The target was the mycothiol-dependent maleylpyruvate isomerase metal-binding domain-containing protein from Actinomycetota.

Target sequence: MGRIDEATSRLLGTVKGFSDDDVRAPSQLPGWTRGHVLTHLARGAEALTNLLHGARAGEPTRAYASQEARNEAIERGADRGAEELLADVTAGAEKFRAAVAIVPDDAWARTVHILDYPGFPALQLLTRRLVEVELHHTDLGAAYGPDDWPARFAGMDLDEPMRTQRADRKPRGLPDVAGGAGS

Starting minibinder: GPMTLAQIKELLEDPYYQPYREEVLRLMRRLLEEYRRSGSREPRYYAIRIRTPRGTRVIPFRISEADR

Predicted starting complex, target first:
């Protein structure tokens, strides 16, 4: 939780600086505004929270009703102003944190599923949340980029597809300078 | 290492890849059908091109008995 709280604080610091015009501006993602990215983060926090509740209860739970429902929720929320989007992202982060706090120790090993994909231990939800926050923070296209990721996140051993998702946010076509003041 | 079909499908849920999701899924379905028709028990290795905001990504993947 410490790493997720720190990443969330950095994200919220960026979002607090946005005006209504800023959140309606394009993000780094084609066809998506910053409002889309922020709405996705908020709905993503809810989805992972649903899986935590399922693991706690020992019951199968859906992260989302369907892919279509996820996409529709994002479009419905994307046009909101900066204050509403900040409140939504903040509330989602707090609900996720609260859900983590009540998961019994024996529930962390329980298998959960996102949609129809192969299952994974509920403990991986913590890693998945951290990845969502850090990658989509960079997708906002403000001052925070991959070079600003904490070393513990940038060097974290990740399973696929998270490893590829992180790698693909880095600039391409230029070599990295190992251990240096490079890119 | 090469991703499984399931891992690529999960990757494509990231909005970073969304504009090309349907095209890639159609390709993967076709390759899986060809694998099933072949009756092969050996894995087959492929690569797909996905355009991302930062450029084209070539992602290796494999189809195996687990995907039948």

Every structure and binding effect here was computed rather than measured.

## Trial 1: position 59

The first change was I to H at position 59, on the binder's second strand, where isoleucine grazed target T164. The predicted affinity fell far below that of the starting design, which remained the running best. The variant had no reliable pose, so its contacts offered no explanation.

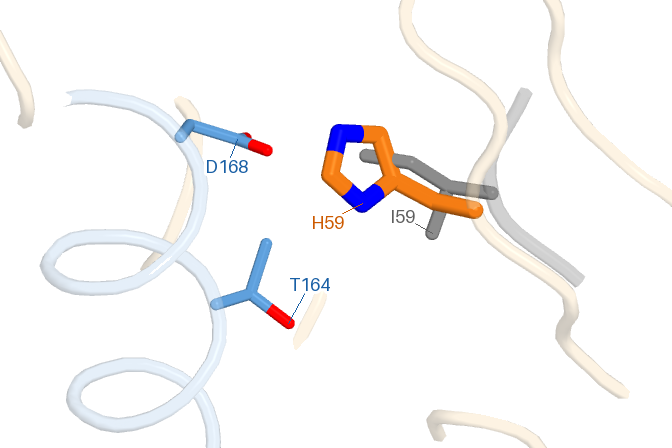
I to H at position 59, overlaid on the earlier pose, with the old side chain gray, the new one orange and target T164 and D168 blue. Dashes in these pictures mark polar contacts in a single prediction; some don't hold up in repeat predictions, and the text doesn't count them.

## Trial 2: position 21

R to N at position 21, in the second helix, replaced an arginine that brushed target Q67 and Y117. My guess from the prediction was that this strengthened binding, and it became the running best. Asparagine made no lasting contact, so any benefit was probably indirect. Binder Y20 and R57 gained packing on target P30 and T164, respectively, although binder E13 lost its salt bridge to target R70.

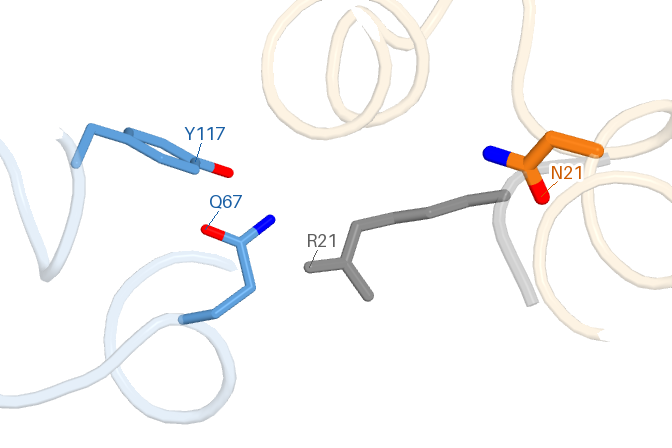
R to N at position 21, with target Q67 and Y117.

## Trial 3: position 11

L to H at position 11 altered a first-helix residue resting on target P161 and T164. In the model, this seemed highly unfavorable to binding and was dropped. Histidine kept both contacts and reached target Q165, but binder D14 lost its hydrogen bond to Q165 and its salt bridge to target R169. The polar ring may have crowded a spot better suited to leucine.

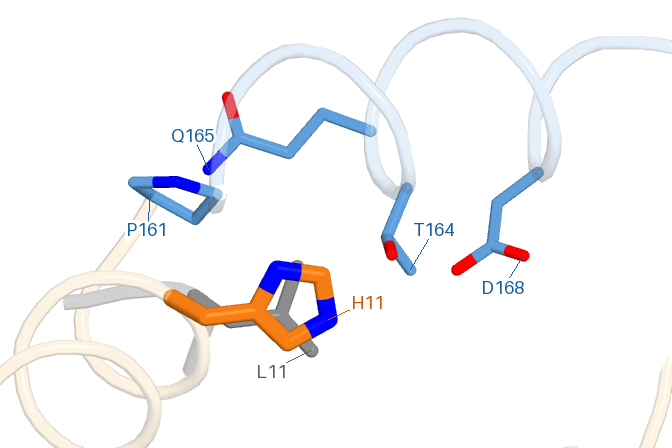
L to H at position 11, with target P161, T164, Q165 and D168.

## Trial 4: position 9

K to R at position 9 replaced a first-helix lysine lying against target Y117. Predicted binding resembled that of the running best, so lysine stayed. Arginine lay against the same ring, apparently adding nothing.

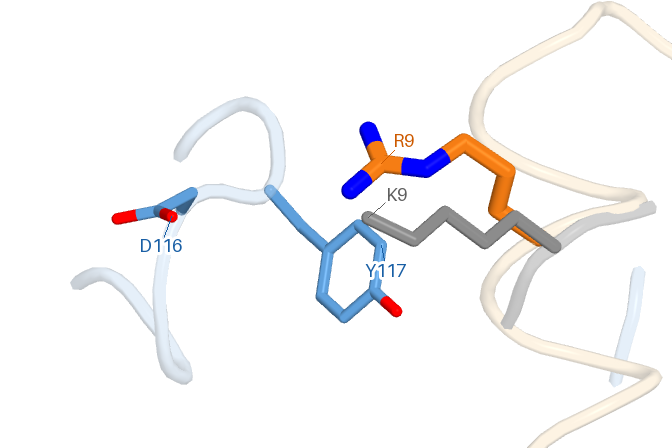
K to R at position 9, with target D116 and Y117.

## Trial 5: position 54

R to K at position 54 changed a loop residue that hydrogen-bonded to the backbone of target R169 and packed along R169, K170 and P171. The computed affinity roughly equaled that of the running best, and arginine was retained. Lysine gave up the packing but hydrogen-bonded to the backbone of target R169 and K170, while its own backbone bonded to R172, plausibly an even trade.

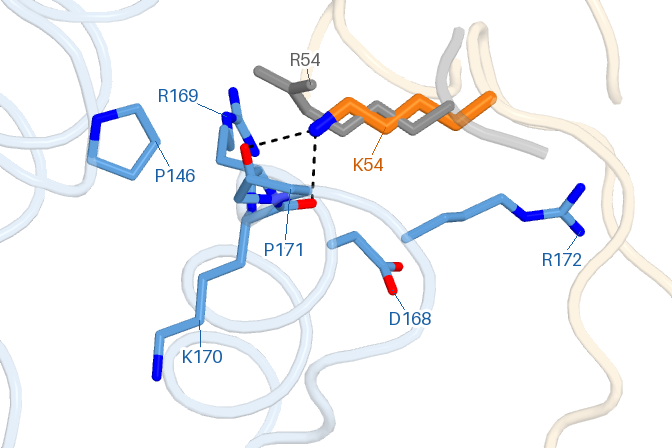
R to K at position 54, with target D168 through R172.

## Trial 6: position 13

E to L at position 13 removed a first-helix glutamate that touched and hydrogen-bonded to target Q67. The model led me to expect essentially unchanged binding, and the running best stood. Leucine packed on target L115 and Y117, and its backbone bonded to R70. Nonpolar contact may have compensated for the lost polar one.

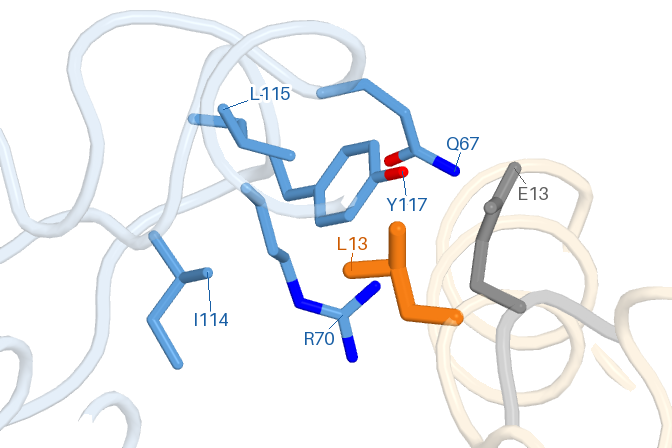
E to L at position 13, with target Q67, R70, L115 and Y117.

## Trial 7: position 59

I to H at position 59 came up again, now alongside binder N21, with isoleucine still only skimming target T164. This time it seemed favorable to predicted binding and was carried forward. Histidine packed on T164 and hydrogen-bonded to target D168, which isoleucine's side chain could not do, and binder E13 regained its salt bridge to target R70. These gains may have helped, but the contacts did not explain why the same change had fared so differently in trial 1.

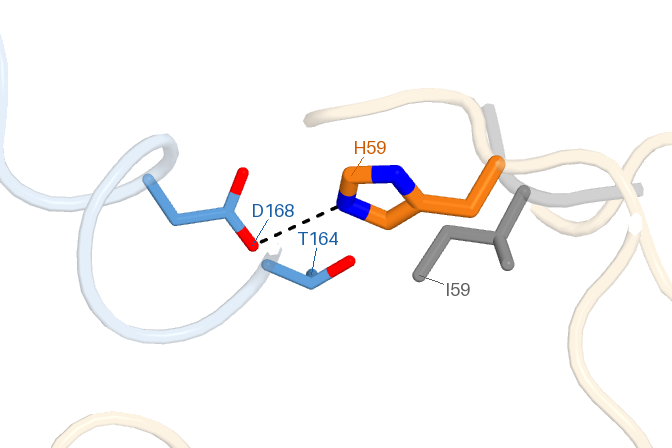
I to H at position 59, with target T164 and D168.

## Trial 8: position 57

R to K at position 57 changed a second-strand arginine that packed and formed a salt bridge with target D168, bonded to the K170 backbone and sat near the like-charged R172. Modelled binding was comparable to that of the running best, so the change was not kept. Lysine preserved only the packing on D168, suggesting that arginine's polar contacts brought little net benefit.

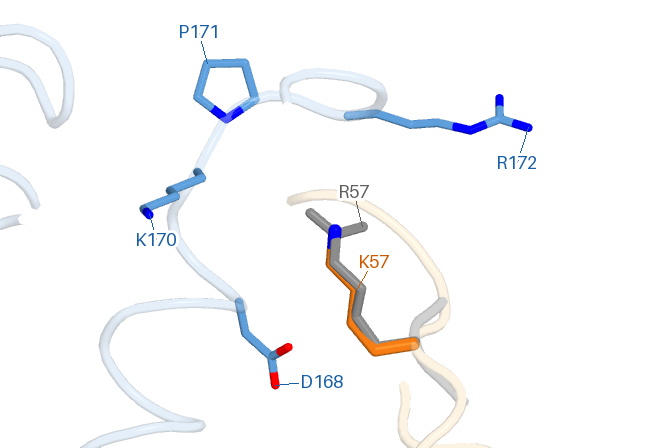
R to K at position 57, with target D168, K170 and R172.

## Trial 9: position 57

R to V at position 57 removed the charge that paired with target D168 altogether. The predicted affinity again about matched that of the running best, which kept its arginine. Valine still packed on D168, so modest contact there was apparently enough.

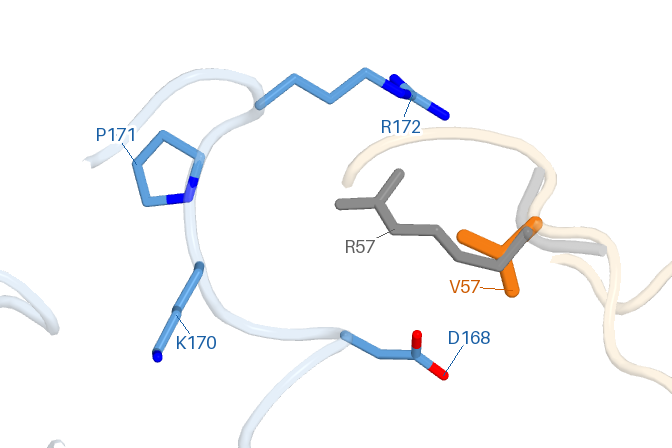
R to V at position 57, with target D168, K170 and R172.

## Trial 10: positions 16 and 59

Y to E at position 16 came with H to I at position 59. The second-helix tyrosine had packed on target L29, D168 and R169 and bonded to the D168 backbone, while histidine had engaged T164 and D168. I took the prediction to mean much weaker binding, and both changes were discarded. No dependable pose emerged. The variant differed from the trial 2 design only at position 16, which implicated glutamate, probably because it replaced a well-packed ring with a negative charge near target D168.

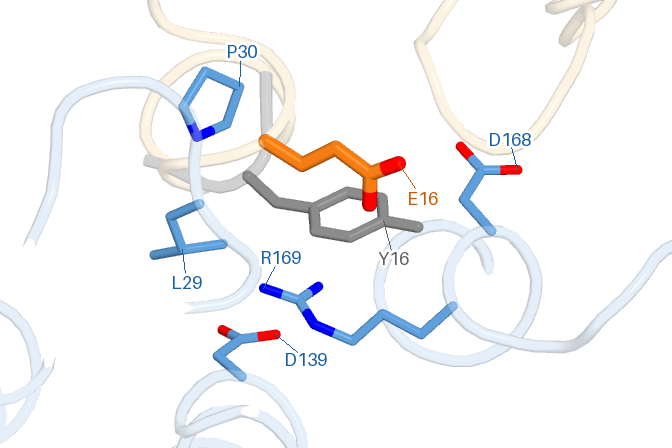
Y to E at position 16, overlaid on the earlier pose, with target L29, D168 and R169.

## Trial 11: positions 13 and 21

E to S at position 13 was paired with N to R at position 21. Glutamate had bonded to target Q67, Y117 and R70, including a salt bridge to R70, while asparagine had no stable partner. Together the changes seemed to favor binding in the model, giving a new running best. Serine kept the backbone bond to R70 and the packing on Y117, and arginine just reached Q67. The contacts did not explain the gain, and neither change was tested alone in this running best.

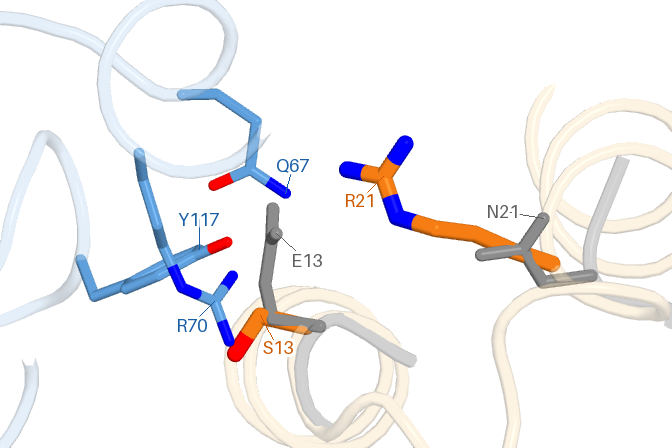
E to S at position 13 and N to R at position 21, with target Q67, R70 and Y117.

## Trial 12: positions 10 and 17

E to Q at position 10 accompanied Y to F at position 17. The first-helix glutamate had packed on target Y117 and P161 and formed a salt bridge with R128, and the second-helix tyrosine had packed on and hydrogen-bonded to target D168. Predicted binding trailed that of the running best by a wide margin, so neither was kept. Both new residues preserved the packing, but the salt bridge and hydrogen bond disappeared. Either loss, or both, could have been responsible.

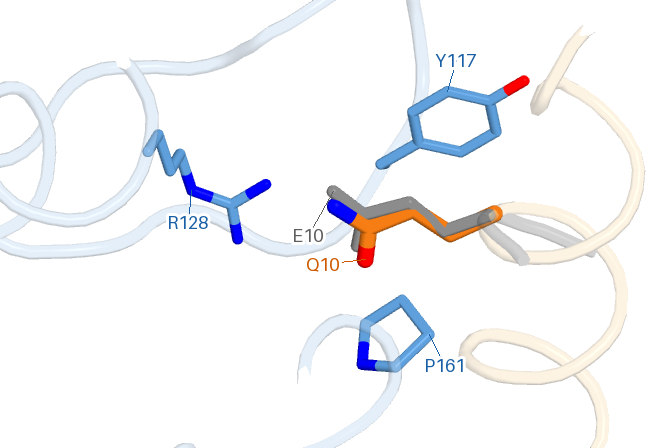
E to Q at position 10, with target Y117, R128 and P161.

## Trial 13: position 9

K to E at position 9 reversed the charge of a residue now only glancing off target Y117. The computed affinity was level with that of the running best, and lysine remained. Glutamate made equally faint contact, suggesting that charge mattered little at this edge of the interface.

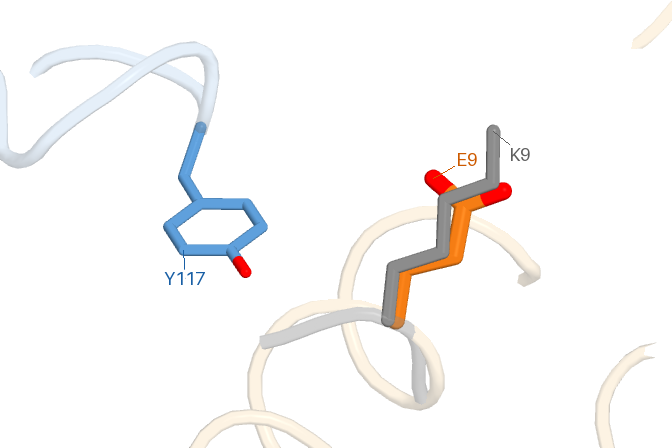
K to E at position 9, with target Y117.

## Trial 14: position 17

Y to R at position 17 replaced the tyrosine that leaned on and hydrogen-bonded to target D168. My reading of the prediction was that this greatly weakened binding, and tyrosine stayed. Arginine formed a salt bridge with D168 but brought its charge close to target R169, and binder P15 lost contact with target H40. A neutral hydrogen-bond donor probably suited this mixed-charge patch better.

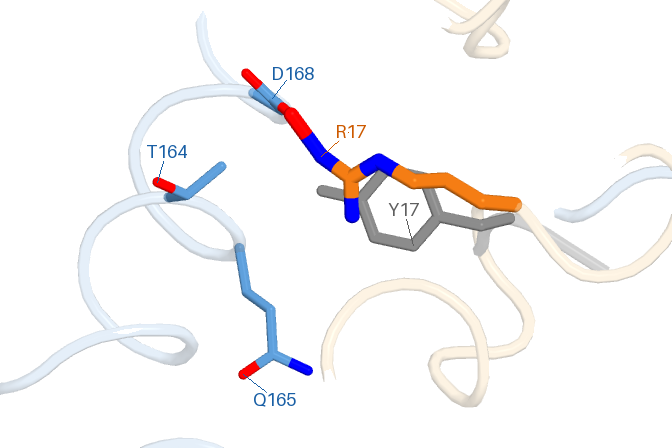
Y to R at position 17, with target T164, Q165 and D168.

## Trial 15: positions 56 and 59

T to Y at position 56 came with H to K at position 59, both on the second strand. Threonine's backbone had bonded to target R172, and histidine had packed on target T164 and bonded to D168. The pair seemed unfavorable to predicted binding and was set aside. Tyrosine kept the backbone bond, while lysine kept the T164 packing and formed a salt bridge with D168. These contacts did not account for the decline or single out either change.

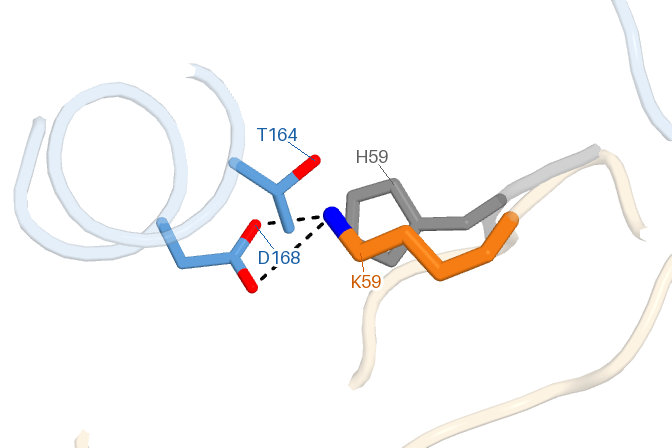
H to K at position 59, with target T164 and D168.

## Trial 16: positions 14 and 19

D to I at position 14 was combined with P to T at position 19. The loop aspartate had hydrogen-bonded to target Q165 and formed a salt bridge with R169, despite lying near the like-charged D139. The second-helix proline had rested on target P30. Modelled binding fell well short of that of the running best, and both changes were dropped. Isoleucine merely grazed target R70, threonine found no lasting partner, and binder P15 lost contact with target H136. Lost polar anchoring and lost proline packing could each have contributed.

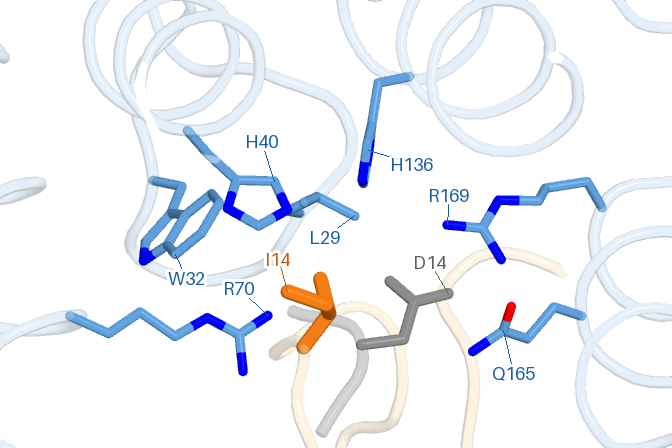
D to I at position 14, with target R70, H136, Q165 and R169.

## What the target wanted

The best design came from trial 11 and was predicted to bind far better than the start. With position 21 back to arginine, it differed only by E to S at position 13 and I to H at position 59.

Final minibinder: GPMTLAQIKELLSDPYYQPYREEVLRLMRRLLEEYRRSGSREPRYYAIRIRTPRGTRVHPFRISEADR

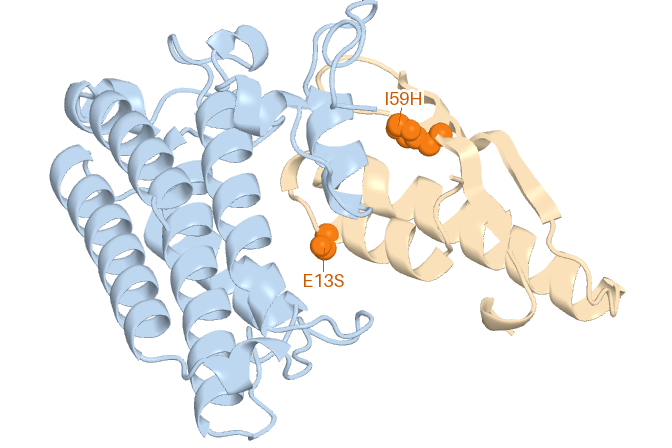
The final complex, with the target pale blue, the binder pale orange and the side chains that differ from the start as orange spheres.

The predictions favored an interface carried by binder positions 10 to 17. They preferred leucine at 11 against target P161 and T164, and tyrosines at 16 and 17 packing and hydrogen-bonding around target D168. Binder P15, never varied, nestled against target L29, W32, H40 and H136. Acidic residues at 10 and 14, paired with target R128 and R169, also looked worth keeping, though each was changed only alongside another position.

Serine at 13 with histidine at 59 was the favored combination, but histidine's benefit depended on the surrounding sequence. Binder positions 9, 54 and 57 tolerated the replacements tried. The predictions argued against histidine at 11, glutamate at 16 and arginine at 17, and against assuming that a new salt bridge to target D168 would improve binding.